The surface of the bacterial transcriptional regulator MraZ that this binder covers is made mostly of helices and their adjoining loops, with a few residues contributed by strands. One helical stretch presents leucines and a cluster of aromatic rings. Another, near the C-terminus, mixes nonpolar side chains with acidic ones, while the strands offer both nonpolar surface and hydrogen-bonding groups.

The target sequence: MFGGWSIHNLDSKGRLAIPAKFRSILNQQGSQGIYVTTSTKCLVCYPDQEWSVLTDKVSKLPLLDKKAQAFRRYFISGATPCILDKQGRILIPPVLRDMAGLDGQVLLAGMQKTFEIWDKDLFYEERRKIAEEFDDLSTAMAELGI

The starting design, a three-helix minibinder of 74 residues: SSEAERFIEEALDMVREIKREYRKLGLTNPKVDTAIRLIRLLRKSSLSDAWIMSILRRIFKVAIDLAEEVEEAQ

Structure prediction before any mutation:
Amino acid sequence: MFGGWSIHNLDSKGRLAIPAKFRSILNQQGSQGIYVTTSTKCLVCYPDQEWSVLTDKVSKLPLLDKKAQAFRRYFISGATPCILDKQGRILIPPVLRDMAGLDGQVLLAGMQKTFEIWDKDLFYEERRKIAEEFDDLSTAMAELGI
Amino acid sequence: SSEAERFIEEALDMVREIKREYRKLGLTNPKVDTAIRLIRLLRKSSLSDAWIMSILRRIFKVAIDLAEEVEEAQ
């Protein structure tokens, strides 16, 4: 399971070295790459196997077919496959880096079966707001296990 | 932003439909009402769009599990 927070640097070409712990998880499930979704201020990274599970489930759940169209269009159809190179790095496309505001220092946040890539300062600022100003929101998230 | 607001409303609509299906089948799961409550809290929040979209994505994964439970009960 992807867990914890860690600080990393993008290199000058926009490559991110995937941490060894995360690479071990990818290898255990047979994932050779990740799907990186577009987002306004962060990127979400799905190992190939988790991407396959997600897309298969959505395609087989009629209830979600009608009501989740925007989510499917935004989060699924816009995903970009990124292959790990021989040094365990992925190249994050410039458009995704620009959309997420990623330059230099990034924070990887493990989310069990996926991980997220954030600008470090934004992540800490918003997390503080949730913990300090939005107690009810934190409680609801904990009840959902997210 | 209007994009995050649109996704909030669509997430709310999605989970409310799941709730209707739970009700039809006589099923209960407290996560259904908790998800609705969380989405309403996001609507009122001052969180950035990135955080809103991140939380909505996690809610979507919960909704997939809830919808799967509905499908299995049919």
């Amino acid at each position: 399971m992807f867990g914890g927070w860690s600080i990393h640097n993008l290199d000058s070409k926009g490559r991110l070295a995937i941490p060894a712990k995360f690479r071990s998880i990818l290898n255990q499930q047979g994932s050779q790459g990740i799907y990186v979704t577009t987002s306004t201020k962060c990127l979400v990274c799905y190992p190939d196997q988790e991407w396959s599970v997600l897309t298969d489930k959505v395609s087989k759940l009629p209830l979600l077919d009608k009501k989740a169209q925007a989510f499917r269009r935004y989060f699924i159809s816009g995903a970009t496959p990124c292959i790990l190179d021989k040094q365990g790095r992925i190249l994050i496309p410039p458009v995704l880096r620009d959309m997420a505001g990623l330059d230099g220092q990034v924070l990887l946040a493990g989310m069990q079966k996926t991980f997220e890539i954030w600008d470090k300062d934004l992540f800490y600022e918003e997390r503080r707001k949730i913990a300090e100003e939005f107690d009810d929101l934190s409680t609801a998230m904990a009840e959902l296990g997210i | 932003s209007s994009e995050a607001e649109r996704f909030i409303e669509e997430a709310l609509d999605m989970v409310r439909e799941i709730k209707r299906e739970y009700r039809k089948l006589g099923l209960t799961n407290p996560k259904v009402d908790t998800a609705i409550r969380l989405i309403r809290l996001l609507r009122k929040s001052s969180l950035s769009d990135a955080w809103i979209m991140s939380i909505l994505r996690r809610i979507f994964k919960v909704a997939i599990d809830l919808a799967e439970e509905v499908e299995e009960a049919q």

The structures and the direction of every binding change are computed predictions, unconfirmed by measurement.

The binder's first helix lies along the target from L63 to Y74, and its second covers the target from D136 to L144. The third reaches both regions as well as the strands. Each step makes one or more mutations in the incumbent, the best binder so far.

The first step is F60→W, in the third helix, where the phenylalanine rests against target A68 and F71. The predicted effect on binding is negligible, and the starting design remains the incumbent. The larger ring reaches target V58, F71, R72, F75 and I76, but binder M14 leaves target K67 and binder R58 loses its salt bridge to target E116. These losses may cancel the wider contact.

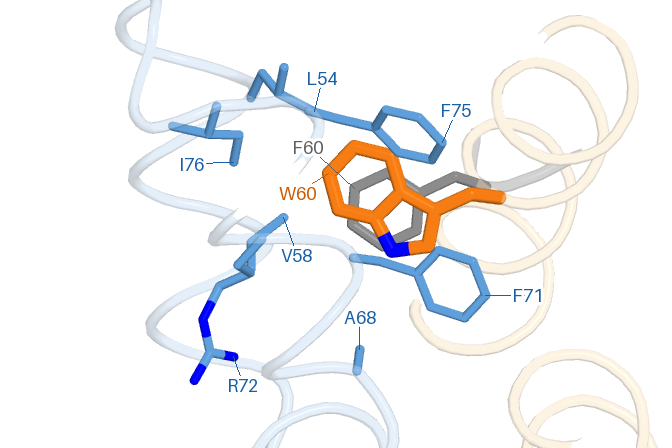
F60→W among target V58, F71, R72, F75 and I76, with the old side chain gray, the new one orange and target residues blue. The close-ups each come from a single predicted structure, whose polar contacts are dashed; some don't hold up in repeat predictions, and the text doesn't count them.

The next step combines L38→I, F60→W, I64→V and D65→I. Binder L38 touches target L137, A140 and M141, I64 touches target K57, V58 and L64, and D65 pairs with target K57. Introduce these mutations and the model returns a decline in binding. The shorter valine no longer reaches target V58, the salt bridge from position 65 disappears, and the tryptophan misses target F75 and I76. Any of these could contribute.

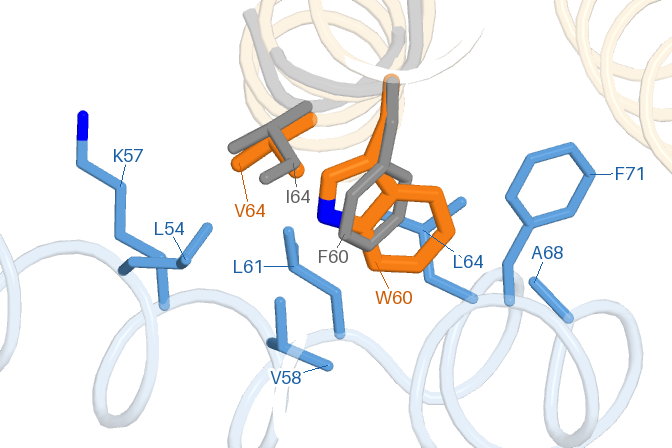
F60→W and I64→V beside target K57, V58, L64, A68 and F71.

E21→L, T34→D, I55→T and I59→E come together. Binder E21 lies against target L63, while T34 sits among target A140, E143 and L144, hydrogen bonding to the glutamate. Binder I55 meets target M141, and I59 grazes target I146. The variant shows greatly reduced predicted binding, and its placement is too uncertain to assign contacts. Plausibly, the new polar groups suit this greasy patch poorly, and target E143 repels the added acids.

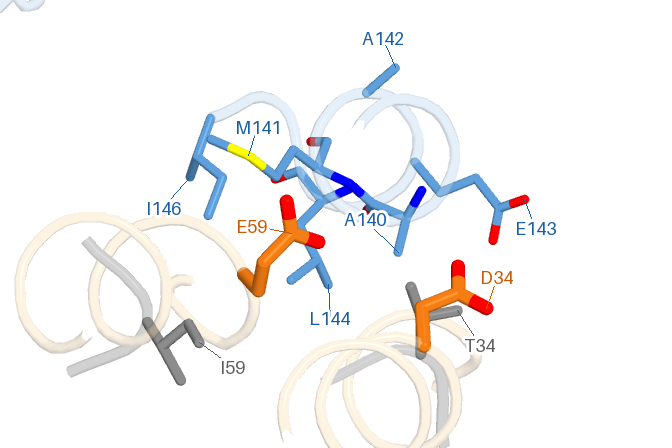
T34→D and I59→E, laid onto the earlier design's pose, near target A140, M141, E143, L144 and I146.

Another step makes E3→W, E21→F, A50→L and F60→M. On the target, the original residues respectively brush Y74, touch L63, touch K41, and lean on A68 and F71. By the model's reckoning, this variant is a far weaker binder than the incumbent. No reliable complex emerges to explain why, though leucine may be too bulky where alanine approaches the target's K41 loop.

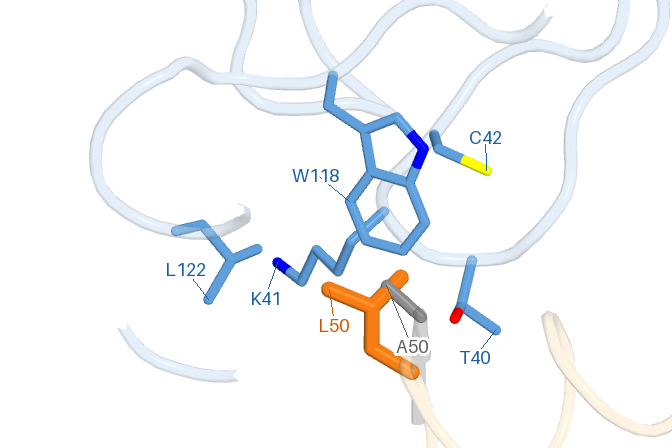
A50→L near target T40, K41 and W118.

E71→Q removes a charge near the end of the third helix, where the glutamate touches target L61. In short, binding is expected to stay about the same, and the mutation is not kept. Glutamine retains that contact and adds a hydrogen bond to the backbone of target K60. Such a bond may gain little if it merely replaces one to water.

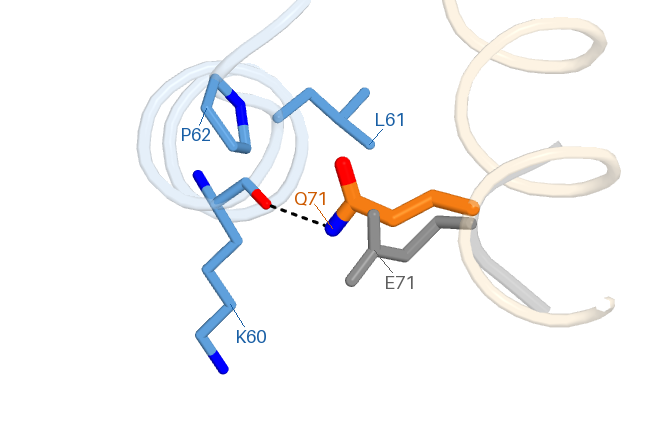
E71→Q beside target K60, L61 and P62.

I64→A and E68→I alter neighboring turns of the same helix. The isoleucine lies against target K57, V58 and L64, and the glutamate forms a salt bridge with that lysine. For binding to MraZ, the pair is computed to be strongly unfavorable. The binder cannot be placed with confidence, but alanine offers much less nonpolar surface and isoleucine cannot pair with a charge, so both interactions probably suffer.

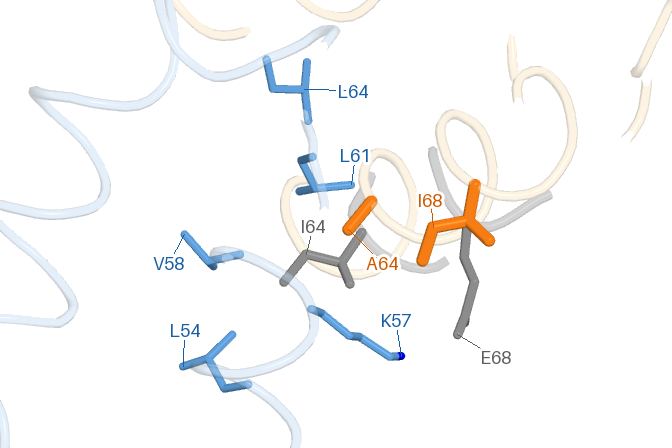
I64→A and E68→I with target K57, V58, L61 and L64.

E17→A trims a first-helix glutamate that touches target L63 and K67. Make this mutation and the prediction is no real shift in binding, so the incumbent stands. Alanine still meets target K67, which suggests that the acid group adds little here.

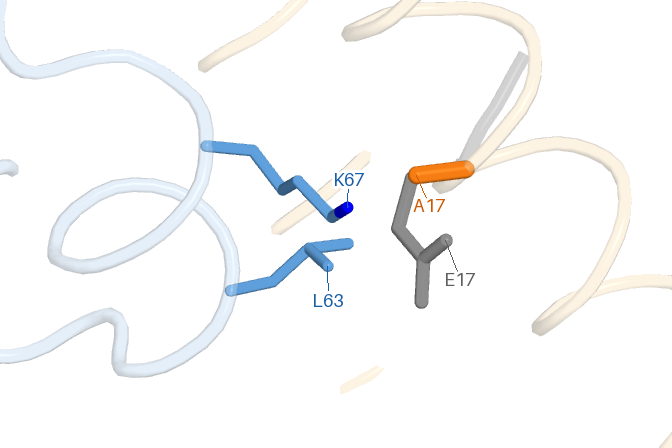
E17→A next to target L63 and K67.

K61→E reverses the charge of a third-helix lysine that only skims target K113 and T114. The variant shows improved binding in the model and becomes the incumbent. The glutamate accepts a hydrogen bond from target Y46, and binder R57, a turn away, now bonds to the same tyrosine. This small network, along with the removal of a positive charge near target K113, probably outweighs the lost salt bridge between binder R58 and target E116.

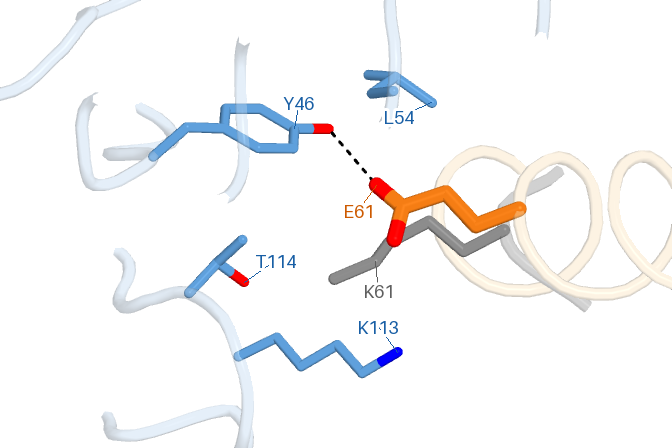
K61→E among target Y46, L54, K113 and T114.

With binder E61 in place, the next step makes M53→T, R57→L, R58→M and V62→M. Binder M53 touches target Y74 and F75, R58 touches target I146, and V62 touches target L144. Binder R57 lies across target V44 and F75, hydrogen bonds to target Y46 and T114, and pairs with target E116. The model judges the variant a much weaker binder than the incumbent. All the new side chains find contacts, but leucine can reproduce only the nonpolar part of the arginine's role. Losing that polar network is a likely cause, although the step does not isolate it.

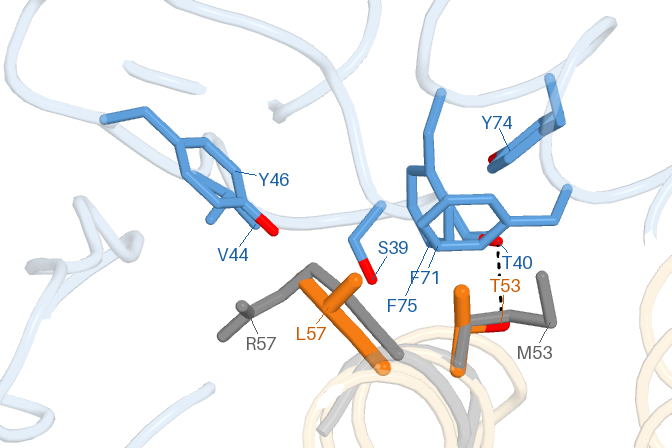
R57→L and M53→T with target S39, V44, Y46, Y74 and F75.

E10→F and W51→F act on separate patches. The glutamate touches target K67, A68 and A70 and bonds to the nearby backbone, while the tryptophan rests on target F123, E126 and R127. The short version is that binding is predicted to improve, and both mutations are carried forward. Binder F10 meets target A70 and F71, and binder A11 and M14 regain contact with that ring. Binder F51 settles among target W118, F123, E126 and I130. Better nonpolar packing at either site could account for the gain.

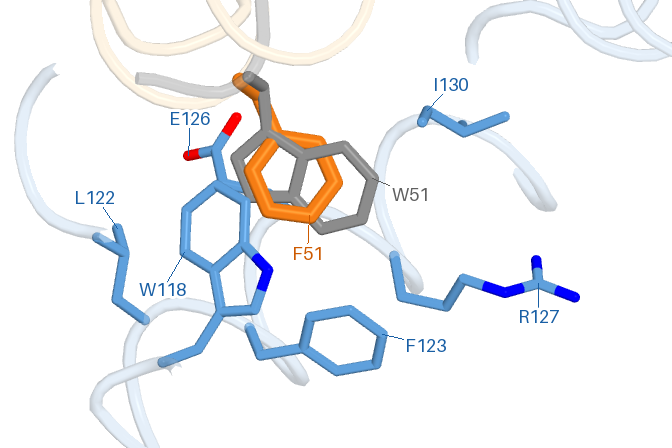
W51→F among target W118, F123, E126, R127 and I130.

F7→I and A67→Y follow. The phenylalanine lies against target A70, F71 and Y74, and the alanine against target L64. The modelled effect on binding is unfavorable. Isoleucine shifts to target Y74 and F75, tyrosine meets target L61, and binder F10 and A11 both lose target F71. The ring at position 7 may help seat the first helix, though the added bulk at 67 could also be responsible.

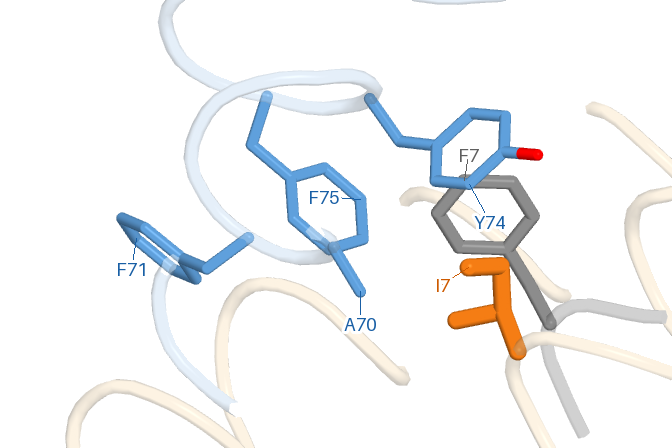
F7→I beside target A70, F71, Y74 and F75.

The next step makes F10→A, L25→A, F60→W and I64→L. Binder F10 touches target A70 and F71, and L25 has no lasting target contact. Binder F60 meets target A68, F71 and I76, while I64 meets target L54, K57, V58 and L64. Introduce the set and what you get is a predicted improvement in binding, and a new incumbent. Tryptophan spans target L54, V58, F71, R72, F75 and I76, and the leucine beside it covers target V58, L61 and L64. Because F60→W alone makes no difference in the starting design, any benefit from it may depend on neighbors such as binder E61 or L64. Binder A10 hardly reaches the target, so a ring there appears dispensable.

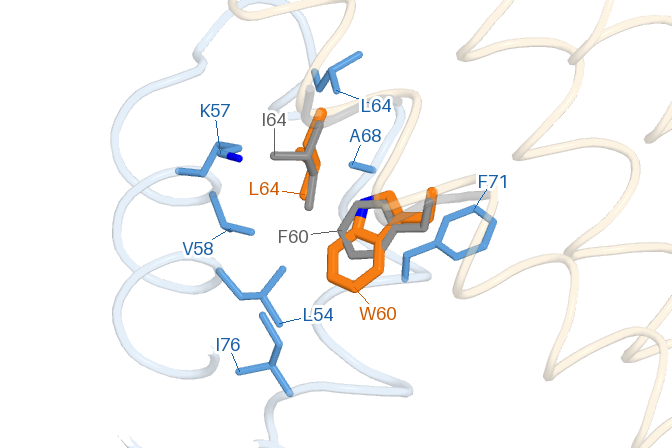
F60→W and I64→L among target L54, V58, L64, F71 and I76.

L56→A shortens a third-helix leucine that now only grazes target F71. The variant shows reduced computed binding. Alanine has no stable contact with the target, and farther away binder S46 loses its hydrogen bonds to target K129 and E133. So small a direct contact hardly explains the result; the leucine may instead support the binder's own fold.

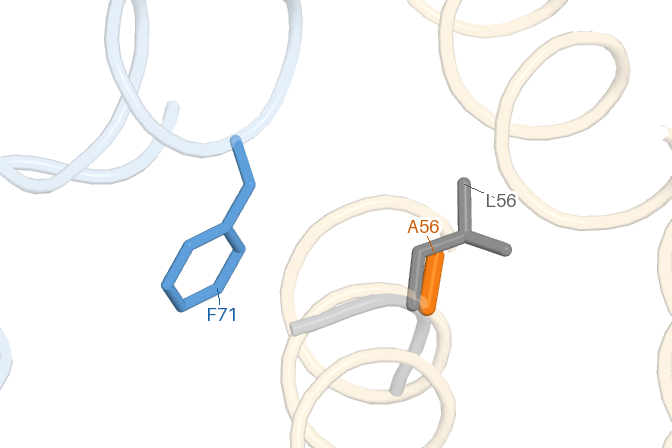
L56→A near target F71.

E21→Y, A35→S, R37→E and L47→F are tried together. Binder E21 touches target L63, A35 touches target L144, R37 pairs with target E143, and the loop residue L47 rests on target K129, I130 and F134. As the model has it, the variant binds far more weakly than the incumbent. Tyrosine keeps its neighbor, but serine nearly loses target L144, the salt bridge is gone, and phenylalanine trades target F134 for L137. Backbone hydrogen bonds from binder S46 and S48 also vanish. An acid facing an acidic surface and a disturbed loop are both plausible causes.

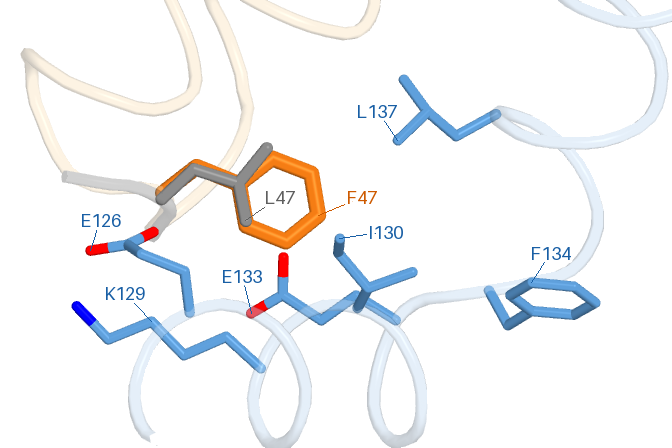
L47→F with target K129, I130, F134 and L137.

L38→P replaces the second-helix leucine that fits against target L137, A140 and M141. In brief, worse binding is expected. Of those partners, proline keeps only A140. It also lacks the amide hydrogen a helix uses, so distortion may compound the lost packing.

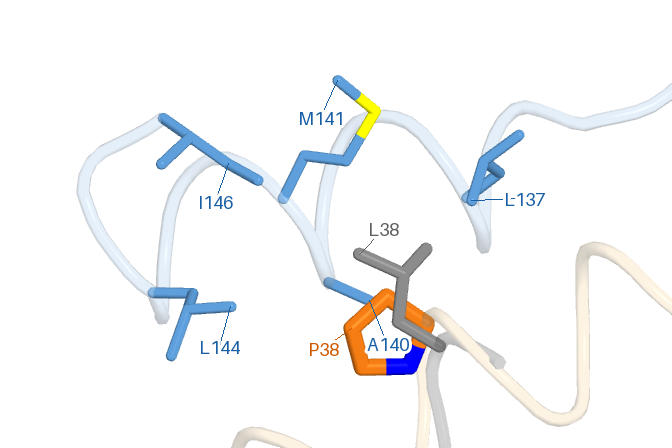
L38→P beside target L137, A140 and M141.

Another step combines F7→L, R57→H, W60→F and L64→V. It involves the ring against target A70, F71 and Y74, the arginine bonded to target Y46, T114 and E116, and the two side chains that share target V58. The combination is predicted to be unfavorable for binding. Leucine preserves the contacts at position 7, and histidine still bonds to target Y46, but not to T114 or E116. Phenylalanine gives up target L54, R72 and F75, and valine gives up target V58 and L61. Shorter reach along the third helix is the likely cost.

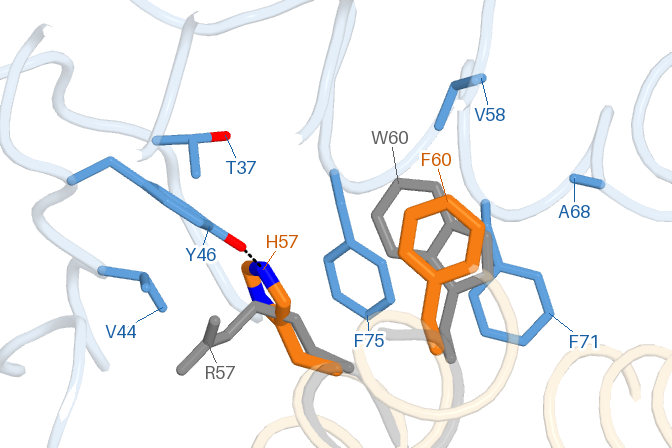
W60→F and R57→H with target V44, Y46, V58, F71 and F75.

R58→Y and W60→Y replace an arginine lying on target M111 and I146 and the tryptophan in the pocket around target F71. Introduce both and the computed result is a steep decline in binding. Binder Y58 retains its neighbors and gains a hydrogen bond to target E116, whereas Y60 touches only target A68, F71 and I76. A smaller ring bearing a hydroxyl may suit this largely nonpolar pocket poorly, though the charge removed at 58 may matter too.

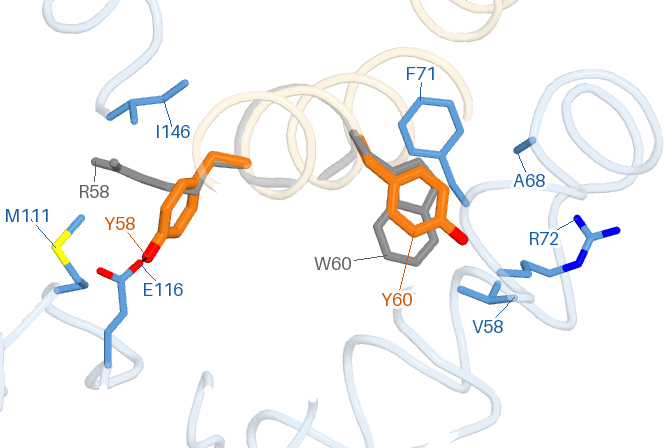
W60→Y and R58→Y with target A68, F71, M111, E116 and I146.

F7→L and W60→F recur, now with A50→S and E71→K. The two original rings share target F71, the alanine sits against target T40, K41 and W118, and the glutamate touches target L61 and bonds to the backbone of target L63. This variant shows reduced binding in the prediction. Serine and lysine bond to the target backbone at K41 and K60 respectively, and leucine keeps the contacts at position 7. Phenylalanine, however, misses target L54, R72, F75 and I76, again suggesting a cost to underfilling the pocket.

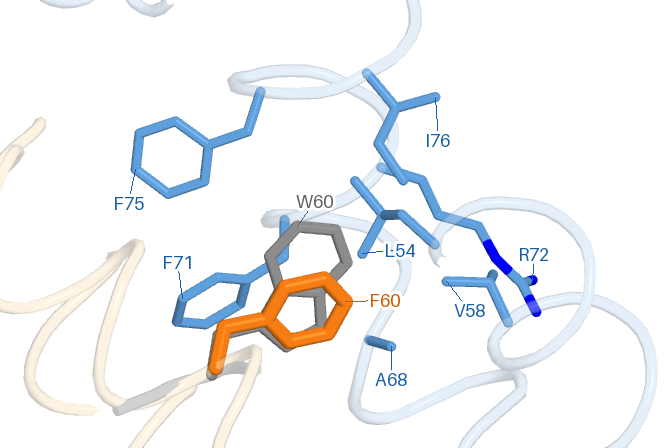
W60→F among target L54, V58, F71, R72, F75 and I76.

The best design overall carries E10→A, L25→A, W51→F, F60→W, K61→E and I64→L. It is predicted to bind far better than the starting design, with a confidently modelled interface.

Its sequence: SSEAERFIEAALDMVREIKREYRKAGLTNPKVDTAIRLIRLLRKSSLSDAFIMSILRRIWEVALDLAEEVEEAQ

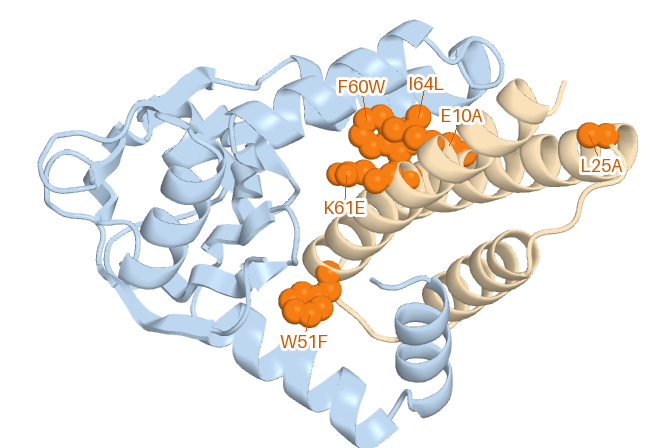
The whole final complex, with the target pale blue, the binder pale orange and side chains that differ from the start as orange spheres.

The predictions favor a binder whose third helix combines nonpolar bulk with well-placed charges. Tryptophan at 60 and leucine at 64 together cover the target surface around V58, L64, F71 and I76. Arginine at 57 and glutamate at 61 converge on target Y46, and the glutamate is the only improvement traced to a single mutation. Around this center, the favored design has phenylalanine at 7 and 51 against the target's aromatic patches, leucine at 38 and 56, a small residue at 50, and threonine at 34 and arginine at 37 facing target E143. Binder positions 10, 17 and 71 appear more tolerant.

The predictions disfavor proline at 38 and alanine at 56. Less certainly, since these mutations come in groups, they also argue against shrinking position 64, replacing the arginine at 57 or the established tryptophan at 60, and presenting acids to the target's C-terminal helix.